Predicted effects of mutations in a nanobody against the major sperm protein of Bursaphelenchus

An exposed phenylalanine set among glutamates is the most distinctive feature of the site examined here. It lies on the major sperm protein of the nematode Bursaphelenchus, a member of the protein family whose filaments drive the crawling of nematode sperm. The binder is a nanobody. Every structure and every change in binding reported below comes from computation; none has been confirmed by measurement.

Target, major sperm protein: MPVTLEPHEERRGSIYALSNSSSYSNLAETFNLHTEILPNKPHEPTFKLGLEPIDGACFRIDQNHSEPAHIRIFLENNTDQRQTFKIKTTLTEKLRAKPPLGIIEPHSELSIRISYNAKEIPDGLHYIAIYHIKLTDQTDEELKDLREFWKKNPNFDGVRRIVLNFEIDFADE

Starting binder: QVQLQESGGGLVQPGGSLRLSCAASGTIIERNPMGWYRQAPGKERELVASIFTSGSLNYAESVEGRFTISRDNVKNTLYLQMNSLKPEDTAMYYCRDKYRDSWGQGTQVTVSS

In silico complex, binder last:
């Protein structure tokens, strides 16, 4: 089911910022200039982990080749407790995350690869949502099936939504 | 080629302060996600502090309120200000450019009376 948490009045004009960044090839090679975070709903707890979408959450689609476009996200657990996370998206059929859920040890980080399997720019506003739960007394047996754990524990400790961008990439030949 | 050079470590008494520096070349750290990590003898390397591309900061709970990560974009240098040092902070401290996945050689911090 698609989630339409769109800031309609605030999306206008952001496309032009992306086109301007293409004139700074050395800066574009180093990092992306813009990543948009959607605000949490009023009752949702703040995201307590570190989150870095390394590629600015922008899929560069190569229409001449079959391989998917990829982005990387670093997820950091700076807490003294283990954290479990799960990823959801508005593009369920076209996005795959590896891993889509997992556990991050205290003072550790995890790299998540997100793949976009289509070759057209999708209509509308799309994002990924990353949820986390602090783990305290849970045993390894309780955490053996994280999908079941998340079903039984719906009250998460934080969430963050990253807007996804899409560009057609004309690869050098 | 990216090079990260840490400095500013040393021996300090409990409750003391140190400022670590990480001079970078071959990369422009201004908008790169950067981090400080530490490894004590017999332990796994752990994340201490991060500065993200947005400028947002993230700290390990054990150092929050005592340590401050910052960077000087003119000098292309990352800093870690460490206050109220404890014996548990004794470790080799490493700078990392997370975008380039590059590490420095480390600088030793020893907190002992």
């Amino acid at each position: 089911m698609p989630v339409t948490l769109e800031p309609h009045e605030e999306r206008r004009g952001s496309i032009y910022a992306l086109s301007n960044s293409s004139s700074y090839s050395n800066l574009a090679e180093t990092f992306n200039l813009h990543t948009e975070i959607l605000p949490n709903k009023p009752h949702e707890p703040t995201f307590k982990l570190g989150l870095e979408p390394i590629d600015g959450a922008c899929f560069r689609i190569d229409q001449n080749h079959s391989e998917p476009a990829h982005i990387r996200i670093f997820l950091e657990n700076n807490t003294d407790q283990r954290q479990t996370f799960k990823i959801k998206t508005t593009l369920t059929e076209k996005l795959r995350a590896k891993p889509p859920l997992g556990i991050i040890e205290p003072h550790s980080e995890l790299s998540i690869r997100i793949s976009y399997n289509a070759k057209e720019i999708p209509d509308g506003l799309h994002y990924i949502a990353i949820y986390h739960i602090k783990l305290t007394d849970q045993t390894d047996e309780e955490l053996k099936d994280l999908r079941e754990f998340w079903k039984k524990n719906p009250n998460f400790d934080g969430v963050r939504r990253i807007v996804l961008n899409f560009e057609i990439d004309f690869a050098d030949e | 080629q990216v090079q990260l050079q840490e400095s500013g470590g040393g021996l300090v008494q409990p409750g003391g302060s140190l400022r670590l520096s990480c001079a970078a070349s071959g990369t422009i750290i201004e908008r790169n996600p950067m981090g400080w990590y530490r490894q004590a003898p017999g332990k796994e390397r752990e994340l201490v502090a991060s500065i993200f591309t947005s400028g947002s900061l993230n700290y390990a709970e054990s150092v929050e309120g005592r340590f401050t990560i910052s960077r000087d974009n003119v000098k292309n240098t990352l800093y870690l200000q460490m206050n109220s040092l404890k014996p548990e902070d004794t470790a080799m401290y490493y700078c990392r450019d997370k975008y380039r996945d590059s590490w420095g050689q480390g600088t030793q911090v020893t907190v002992s009376s």

The phenylalanine is target Phe74. Around it lie target Glu52, Glu76 and Glu109, with Gly50, Asn78 and His107 also within the binder's footprint. The site therefore offers one greasy, aromatic patch, several negative charges and a number of polar groups. In the starting model, binder Lys98 packs against Phe74 and pairs with Glu76, while binder Arg96 pairs with Glu109. Binder Phe52 lies over Gly50, Glu52 and Glu76, and binder Leu47 shares a backbone hydrogen bond with His107. The starting design is the first current lead.

Variant 1. This variant carries p.Phe52Tyr and p.Tyr59Lys, both in CDR2. Phe52 packs against target Gly50, Glu52 and Glu76; Tyr59 makes only marginal contact with Asn78. With these mutations, the binder may well bind the target less avidly, according to the prediction. The model does not settle on a trustworthy arrangement, so the new contacts are unknown. The hydroxyl that tyrosine adds may fit poorly where a plain ring was packed, but the effect of the lysine cannot be separated from it. The starting design remains the lead.

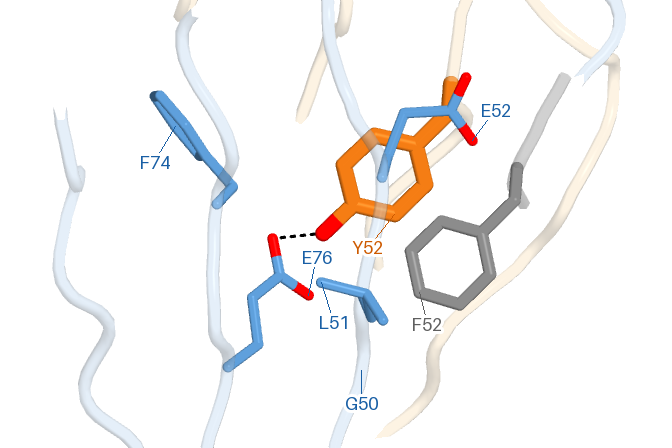
Close-up of p.Phe52Tyr, with the old side chain in gray, the new one in orange and target residues Gly50, Leu51, Glu52, Phe74 and Glu76 in blue. Throughout, dashed lines are the polar contacts of just the one model drawn; the discussion ignores those that don't recur across predictions.

Variant 2. The mutations are p.Arg31Asn in CDR1 and p.Asn58Ser in CDR2. Arg31 grazes target Phe31, whereas Asn58 both packs against target Asn78 and hydrogen-bonds to it. The modelled interaction gains strength over the current lead. The binder shifts on the target, Asn31 has no lasting contact, and Ser58 keeps the hydrogen bond to Asn78 without the packing. A smaller polar side chain may simply suit this spot, although the contacts do not account for the gain or divide it between the two mutations. Both are carried forward in the new lead.

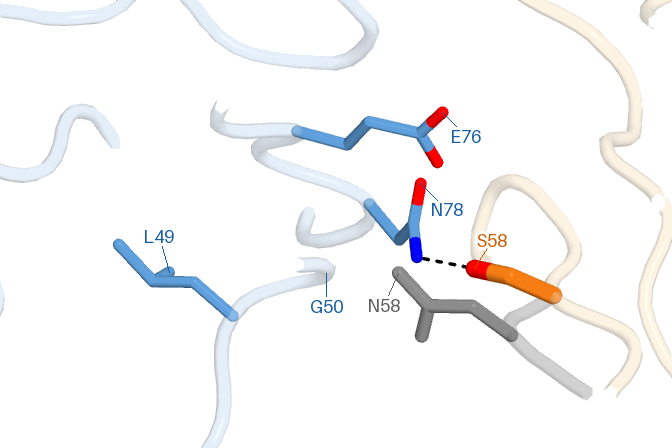
Close-up of p.Asn58Ser with target residues Leu49, Gly50, Glu76 and Asn78.

Variant 3. Two CDR2 positions change together, through p.Ser50Asn and p.Phe52Asn. In the current lead, Ser50 hydrogen-bonds to target Glu76, and Phe52 packs against Gly50 and Glu76. With both mutations present, affinity for the target will probably decrease, and by a large amount. No reliable placement emerges for either asparagine. A likely contributor is the loss of the aromatic ring at position 52, since asparagine is smaller and polar, but the change at position 50 is not tested separately. The lead stands.

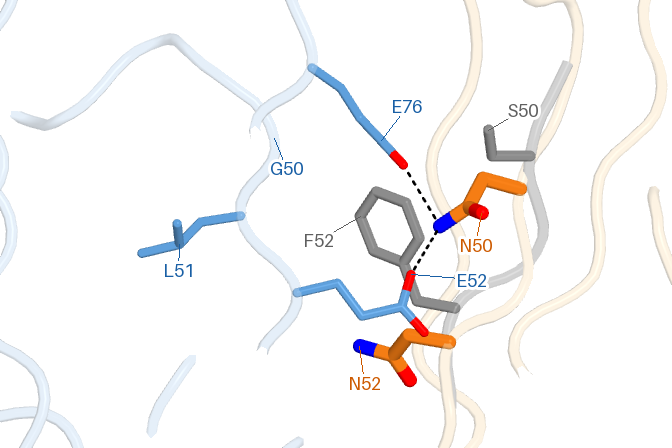
Close-up of p.Phe52Asn and p.Ser50Asn with target residues Gly50, Leu51, Glu52 and Glu76.

Variant 4. The binder takes p.Ser58Glu in CDR2 and p.Tyr99Glu in CDR3. Ser58 hydrogen-bonds to target Asn78, and Tyr99 packs against target Ile54. The expected consequence for binding is severe impairment. The modelled interface is too uncertain to read contacts from. Two added negative charges are probably unwelcome on a surface already rich in glutamate, though the contribution of each remains unresolved. Neither mutation is kept.

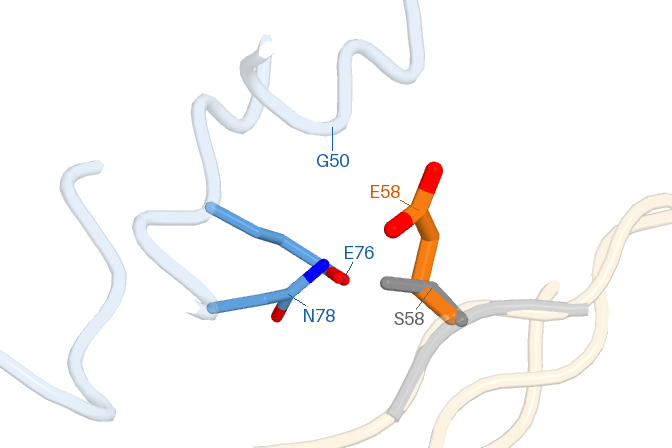
Close-up of p.Ser58Glu, laid onto the earlier design's pose, with target residues Gly50, Glu76 and Asn78.

Variant 5. Here p.Ser58Asn restores the starting residue at position 58, and p.Tyr99Ile replaces the CDR3 tyrosine. The side chains being replaced are the serine that hydrogen-bonds to target Asn78 and the tyrosine that packs against target Ile54. As long as both mutations are included, the binder is predicted to underperform the current lead by a wide margin. Their new contacts cannot be assigned with confidence. Isoleucine is greasy but lacks an aromatic ring, which may matter at position 99; the return of asparagine may also contribute. The lead is unchanged.

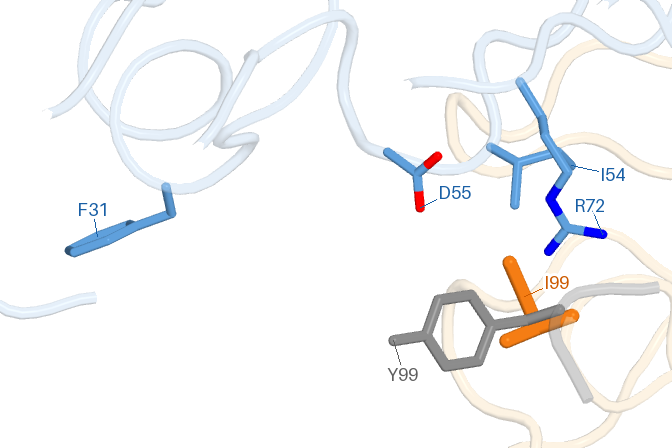
Close-up of p.Tyr99Ile with target residues Phe31, Ile54, Asp55 and Arg72.

Variant 6. The pair is p.Asn32Leu in CDR1 and p.Lys98Ser in CDR3. Asn32 has no steady contact with the target. Lys98 packs against Phe74 and forms salt bridges with Glu76 and Glu109. With these mutations, the binder may well bind less avidly, the prediction suggests. The position of the altered loops is not resolved well enough to list new contacts. Serine is small and polar, so it may leave Phe74 poorly covered, but the leucine could also be at fault. Both mutations are dropped.

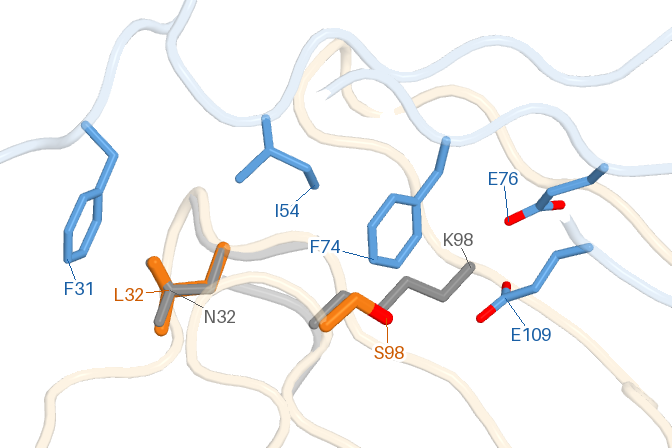
Close-up of p.Lys98Ser and p.Asn32Leu, laid onto the earlier design's pose, with target residues Phe31, Ile54, Phe74, Glu76 and Glu109.

Variant 7. Both mutations fall in CDR3: p.Arg96Ile and p.Tyr99Gly. Arg96 packs against target Phe74 and forms a salt bridge with Glu109, while Tyr99 packs against Ile54. The modelled interaction loses much of its strength against the current lead. Nothing dependable can be said about the new contacts. Isoleucine cannot pair with a glutamate's charge and glycine has no side chain to pack, so either loss could plausibly contribute. The lead stays in place.

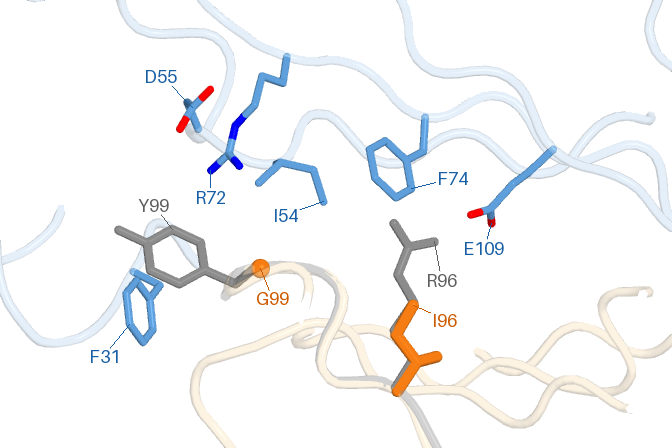
Close-up of p.Tyr99Gly and p.Arg96Ile, laid onto the earlier design's pose, with target residues Phe31, Ile54, Asp55, Arg72, Phe74 and Glu109.

Variant 8. This variant joins p.Ser50Arg in CDR2 to p.Arg100Gly in CDR3. Ser50 hydrogen-bonds to target Glu76; Arg100 has no lasting contact with the target. In the presence of both mutations, affinity will probably decrease sharply. The model offers no firm view of how Arg50 sits. Its positive charge should suit Glu76, so a plausible obstacle is its bulk where a small serine was, although the glycine may also play a part. Neither mutation is retained.

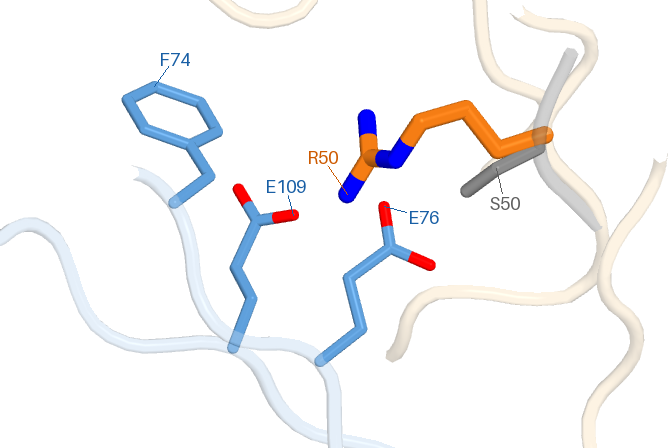
Close-up of p.Ser50Arg, laid onto the earlier design's pose, with target residues Phe74, Glu76 and Glu109.

Variant 9. The mutations are p.Ser54Gly in CDR2 and p.Tyr99Met in CDR3. Ser54 touches nothing on the target consistently, and Tyr99 packs against target Ile54. The expected consequence for binding is impairment. The interface cannot be placed securely, so the fate of the Ile54 contact is unknown. Methionine is greasy but not aromatic, which may make it a poor stand-in for tyrosine, with the effect of Gly54 left open. The lead is kept.

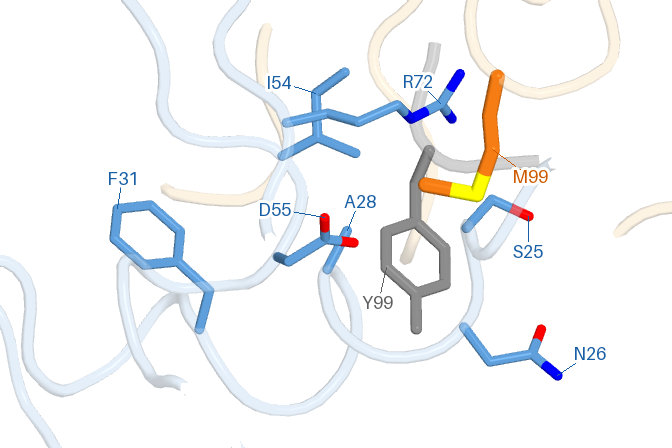
Close-up of p.Tyr99Met with target residues Ser25, Asn26, Ala28, Phe31, Ile54, Asp55 and Arg72.

Variant 10. A single mutation, p.Thr53Ile, is made in CDR2. Thr53 hydrogen-bonds to target Glu52 through both its backbone and its side chain. As long as p.Thr53Ile is included, the binder is predicted to underperform the current lead. The surrounding model is not dependable enough to show what Ile53 touches. Isoleucine has no hydroxyl, so the side-chain hydrogen bond to Glu52 cannot be kept, which probably explains at least part of the loss. Thr53 stays.

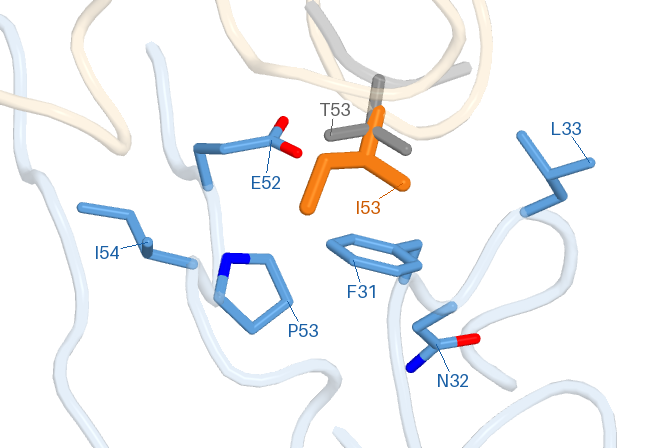
Close-up of p.Thr53Ile with target residues Phe31, Asn32, Leu33, Glu52, Pro53 and Ile54.

Variant 11. Two CDR2 serines are shortened by p.Ser50Gly and p.Ser58Gly. Ser50 hydrogen-bonds to target Glu76, and Ser58 to target Asn78. With these mutations, the binder may well bind the target far less avidly, by the model's estimate. No settled arrangement is available for comparison. Glycine has no side-chain hydroxyl, so both hydrogen bonds lose their partner on the binder; which loss costs more is not resolved. Both serines remain in the lead.

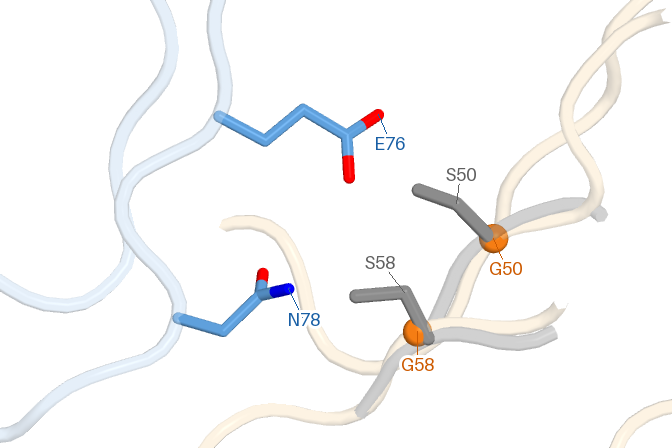
Close-up of p.Ser58Gly and p.Ser50Gly, laid onto the earlier design's pose, with target residues Glu76 and Asn78.

Variant 12. The only mutation is p.Pro33Tyr in CDR1. Pro33 packs against target Glu52 and Ile54. The modelled interaction gains a great deal of strength over the current lead. The binder shifts, and Tyr33 packs against Glu52 and Phe74 while hydrogen-bonding to Glu76. Elsewhere, Leu47 now packs against target Asn78 and His107, and the backbone of Ala60 hydrogen-bonds to Asn78. In exchange, Glu61 loses its hydrogen bonds to Asn78 and Asp80, and Lys98 moves off Phe74. Tyrosine probably suits the site because it brings both an aromatic ring and a polar hydroxyl. The mutation is carried forward.

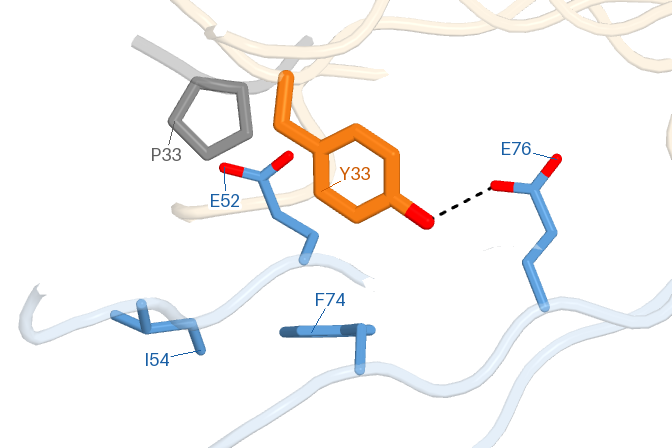
Close-up of p.Pro33Tyr with target residues Glu52, Ile54, Phe74 and Glu76.

Variant 13. Two tyrosines lose their hydroxyls through p.Tyr33Phe in CDR1 and p.Tyr99Phe in CDR3. Tyr33 packs against target Glu52 and Phe74 and hydrogen-bonds to Glu76; Tyr99 packs against Ile54. With both mutations, affinity for the target will probably decrease. Phe33 packs against Glu52, Phe74 and Glu76, and Phe99 against Glu52, Ile54 and Phe74. Glu61 recovers its hydrogen bonds to Asn78 and Asp80, while Ala60 exchanges its own for packing against His107. Losing the hydrogen bond to Glu76 may outweigh the added packing, although the change at position 99 is not isolated. The lead keeps both tyrosines.

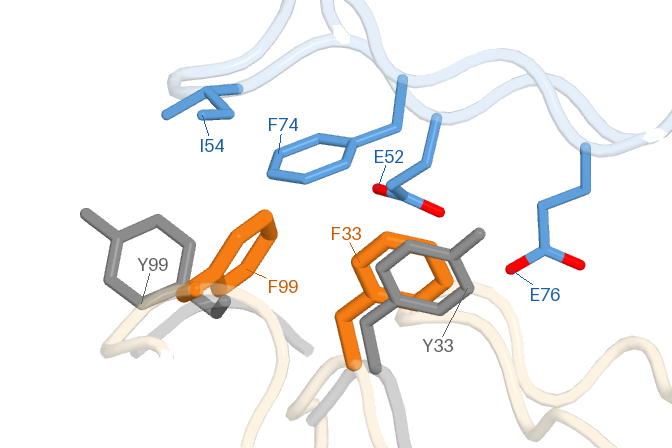
Close-up of p.Tyr33Phe and p.Tyr99Phe with target residues Glu52, Ile54, Phe74 and Glu76.

Variant 14. The changes are p.Ile28Asn in CDR1 and p.Lys98Pro in CDR3. Ile28 has no steady contact with the target, and Lys98 forms salt bridges with target Glu76 and Glu109. The expected consequence for binding is enhancement. Asn28 is still without a lasting contact, while Pro98 packs against Phe74 and Glu109. Binder Tyr37 also gains a hydrogen bond to the backbone of Glu109, whereas Ala60 loses its hydrogen bond to Asn78 and Glu61 its packing against Asp80. Nonpolar cover over Phe74 may compensate for the lost salt bridges, but a contribution from Asn28 cannot be excluded. Both mutations join the lead.

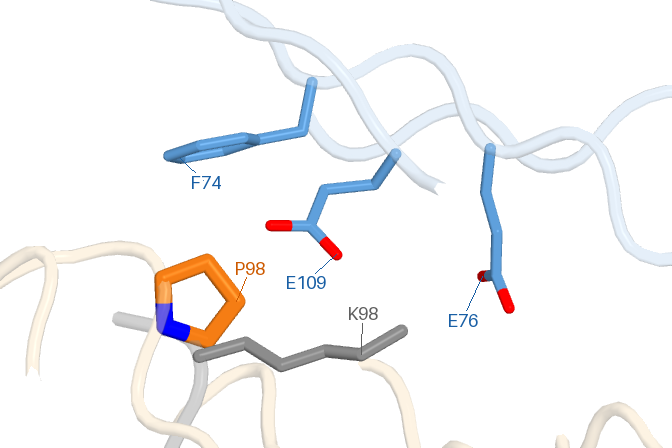
Close-up of p.Lys98Pro with target residues Phe74, Glu76 and Glu109.

Variant 15. The mutation is p.Thr53Asn, alone, in CDR2. Thr53 packs against target Glu52 and hydrogen-bonds to it through backbone and side chain. As long as p.Thr53Asn is included, the binder is predicted to underperform the current lead by a wide margin. The new contacts remain undetermined. Asparagine can also form hydrogen bonds, so polarity alone does not explain the result; the different size and shape of its side chain may be responsible. Thr53 is retained.

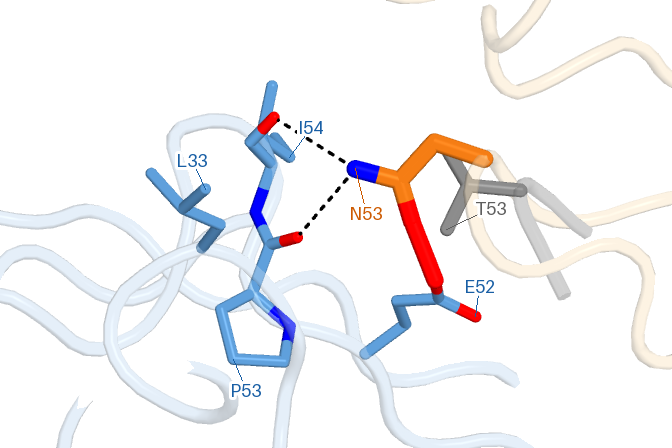
Close-up of p.Thr53Asn with target residues Leu33, Glu52, Pro53 and Ile54.

The best design overall is therefore the lead from variant 14. It combines p.Ile28Asn, p.Arg31Asn, p.Pro33Tyr, p.Asn58Ser and p.Lys98Pro, and is predicted to bind far better than the starting design.

Final binder: QVQLQESGGGLVQPGGSLRLSCAASGTNIENNYMGWYRQAPGKERELVASIFTSGSLSYAESVEGRFTISRDNVKNTLYLQMNSLKPEDTAMYYCRDPYRDSWGQGTQVTVSS

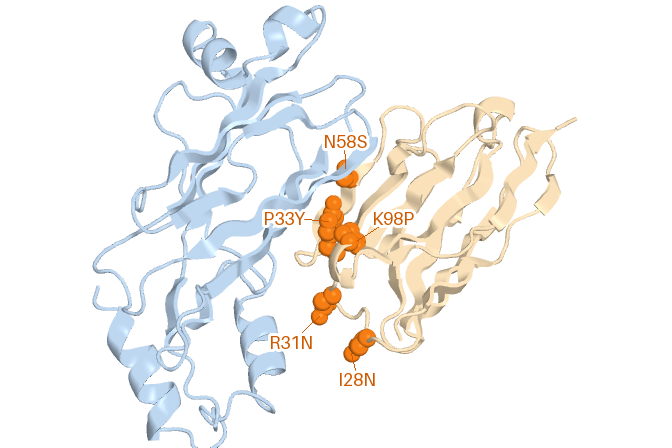
The whole final complex, with the target in pale blue, the binder in pale orange and the side chains that differ from the start as orange spheres.

Taken together, the predictions favor a binder that covers target Phe74 while answering the polar and charged groups around it. The clearest evidence is at binder position 33, where tyrosine alone brings a large predicted gain by reaching Phe74 and Glu76. Position 53 is also tested alone: threonine is favored beside Glu52, and neither a greasy isoleucine nor a polar asparagine replaces it.

Other preferences are less certain because mutations came in pairs. Position 52 appears to want phenylalanine over Gly50, Glu52 and Glu76. Positions 50 and 58 appear to want serine, small but able to hydrogen-bond to Glu76 and Asn78 respectively. Arginine at 96 suits the charge of Glu109. At position 98, proline is favored over lysine and serine fares poorly, which hints that cover for Phe74 can matter more than charge. Tyrosine is favored at 99 over every replacement tried, yet in the final model its contact is a backbone hydrogen bond to target Arg72, so the role of its ring is unclear.

The predictions advise against adding negative charge near these glutamates, trimming contact residues to glycine, or placing bulk at position 50. Binder Glu61, close to the like charge of target Asp80, was never varied and remains an open question.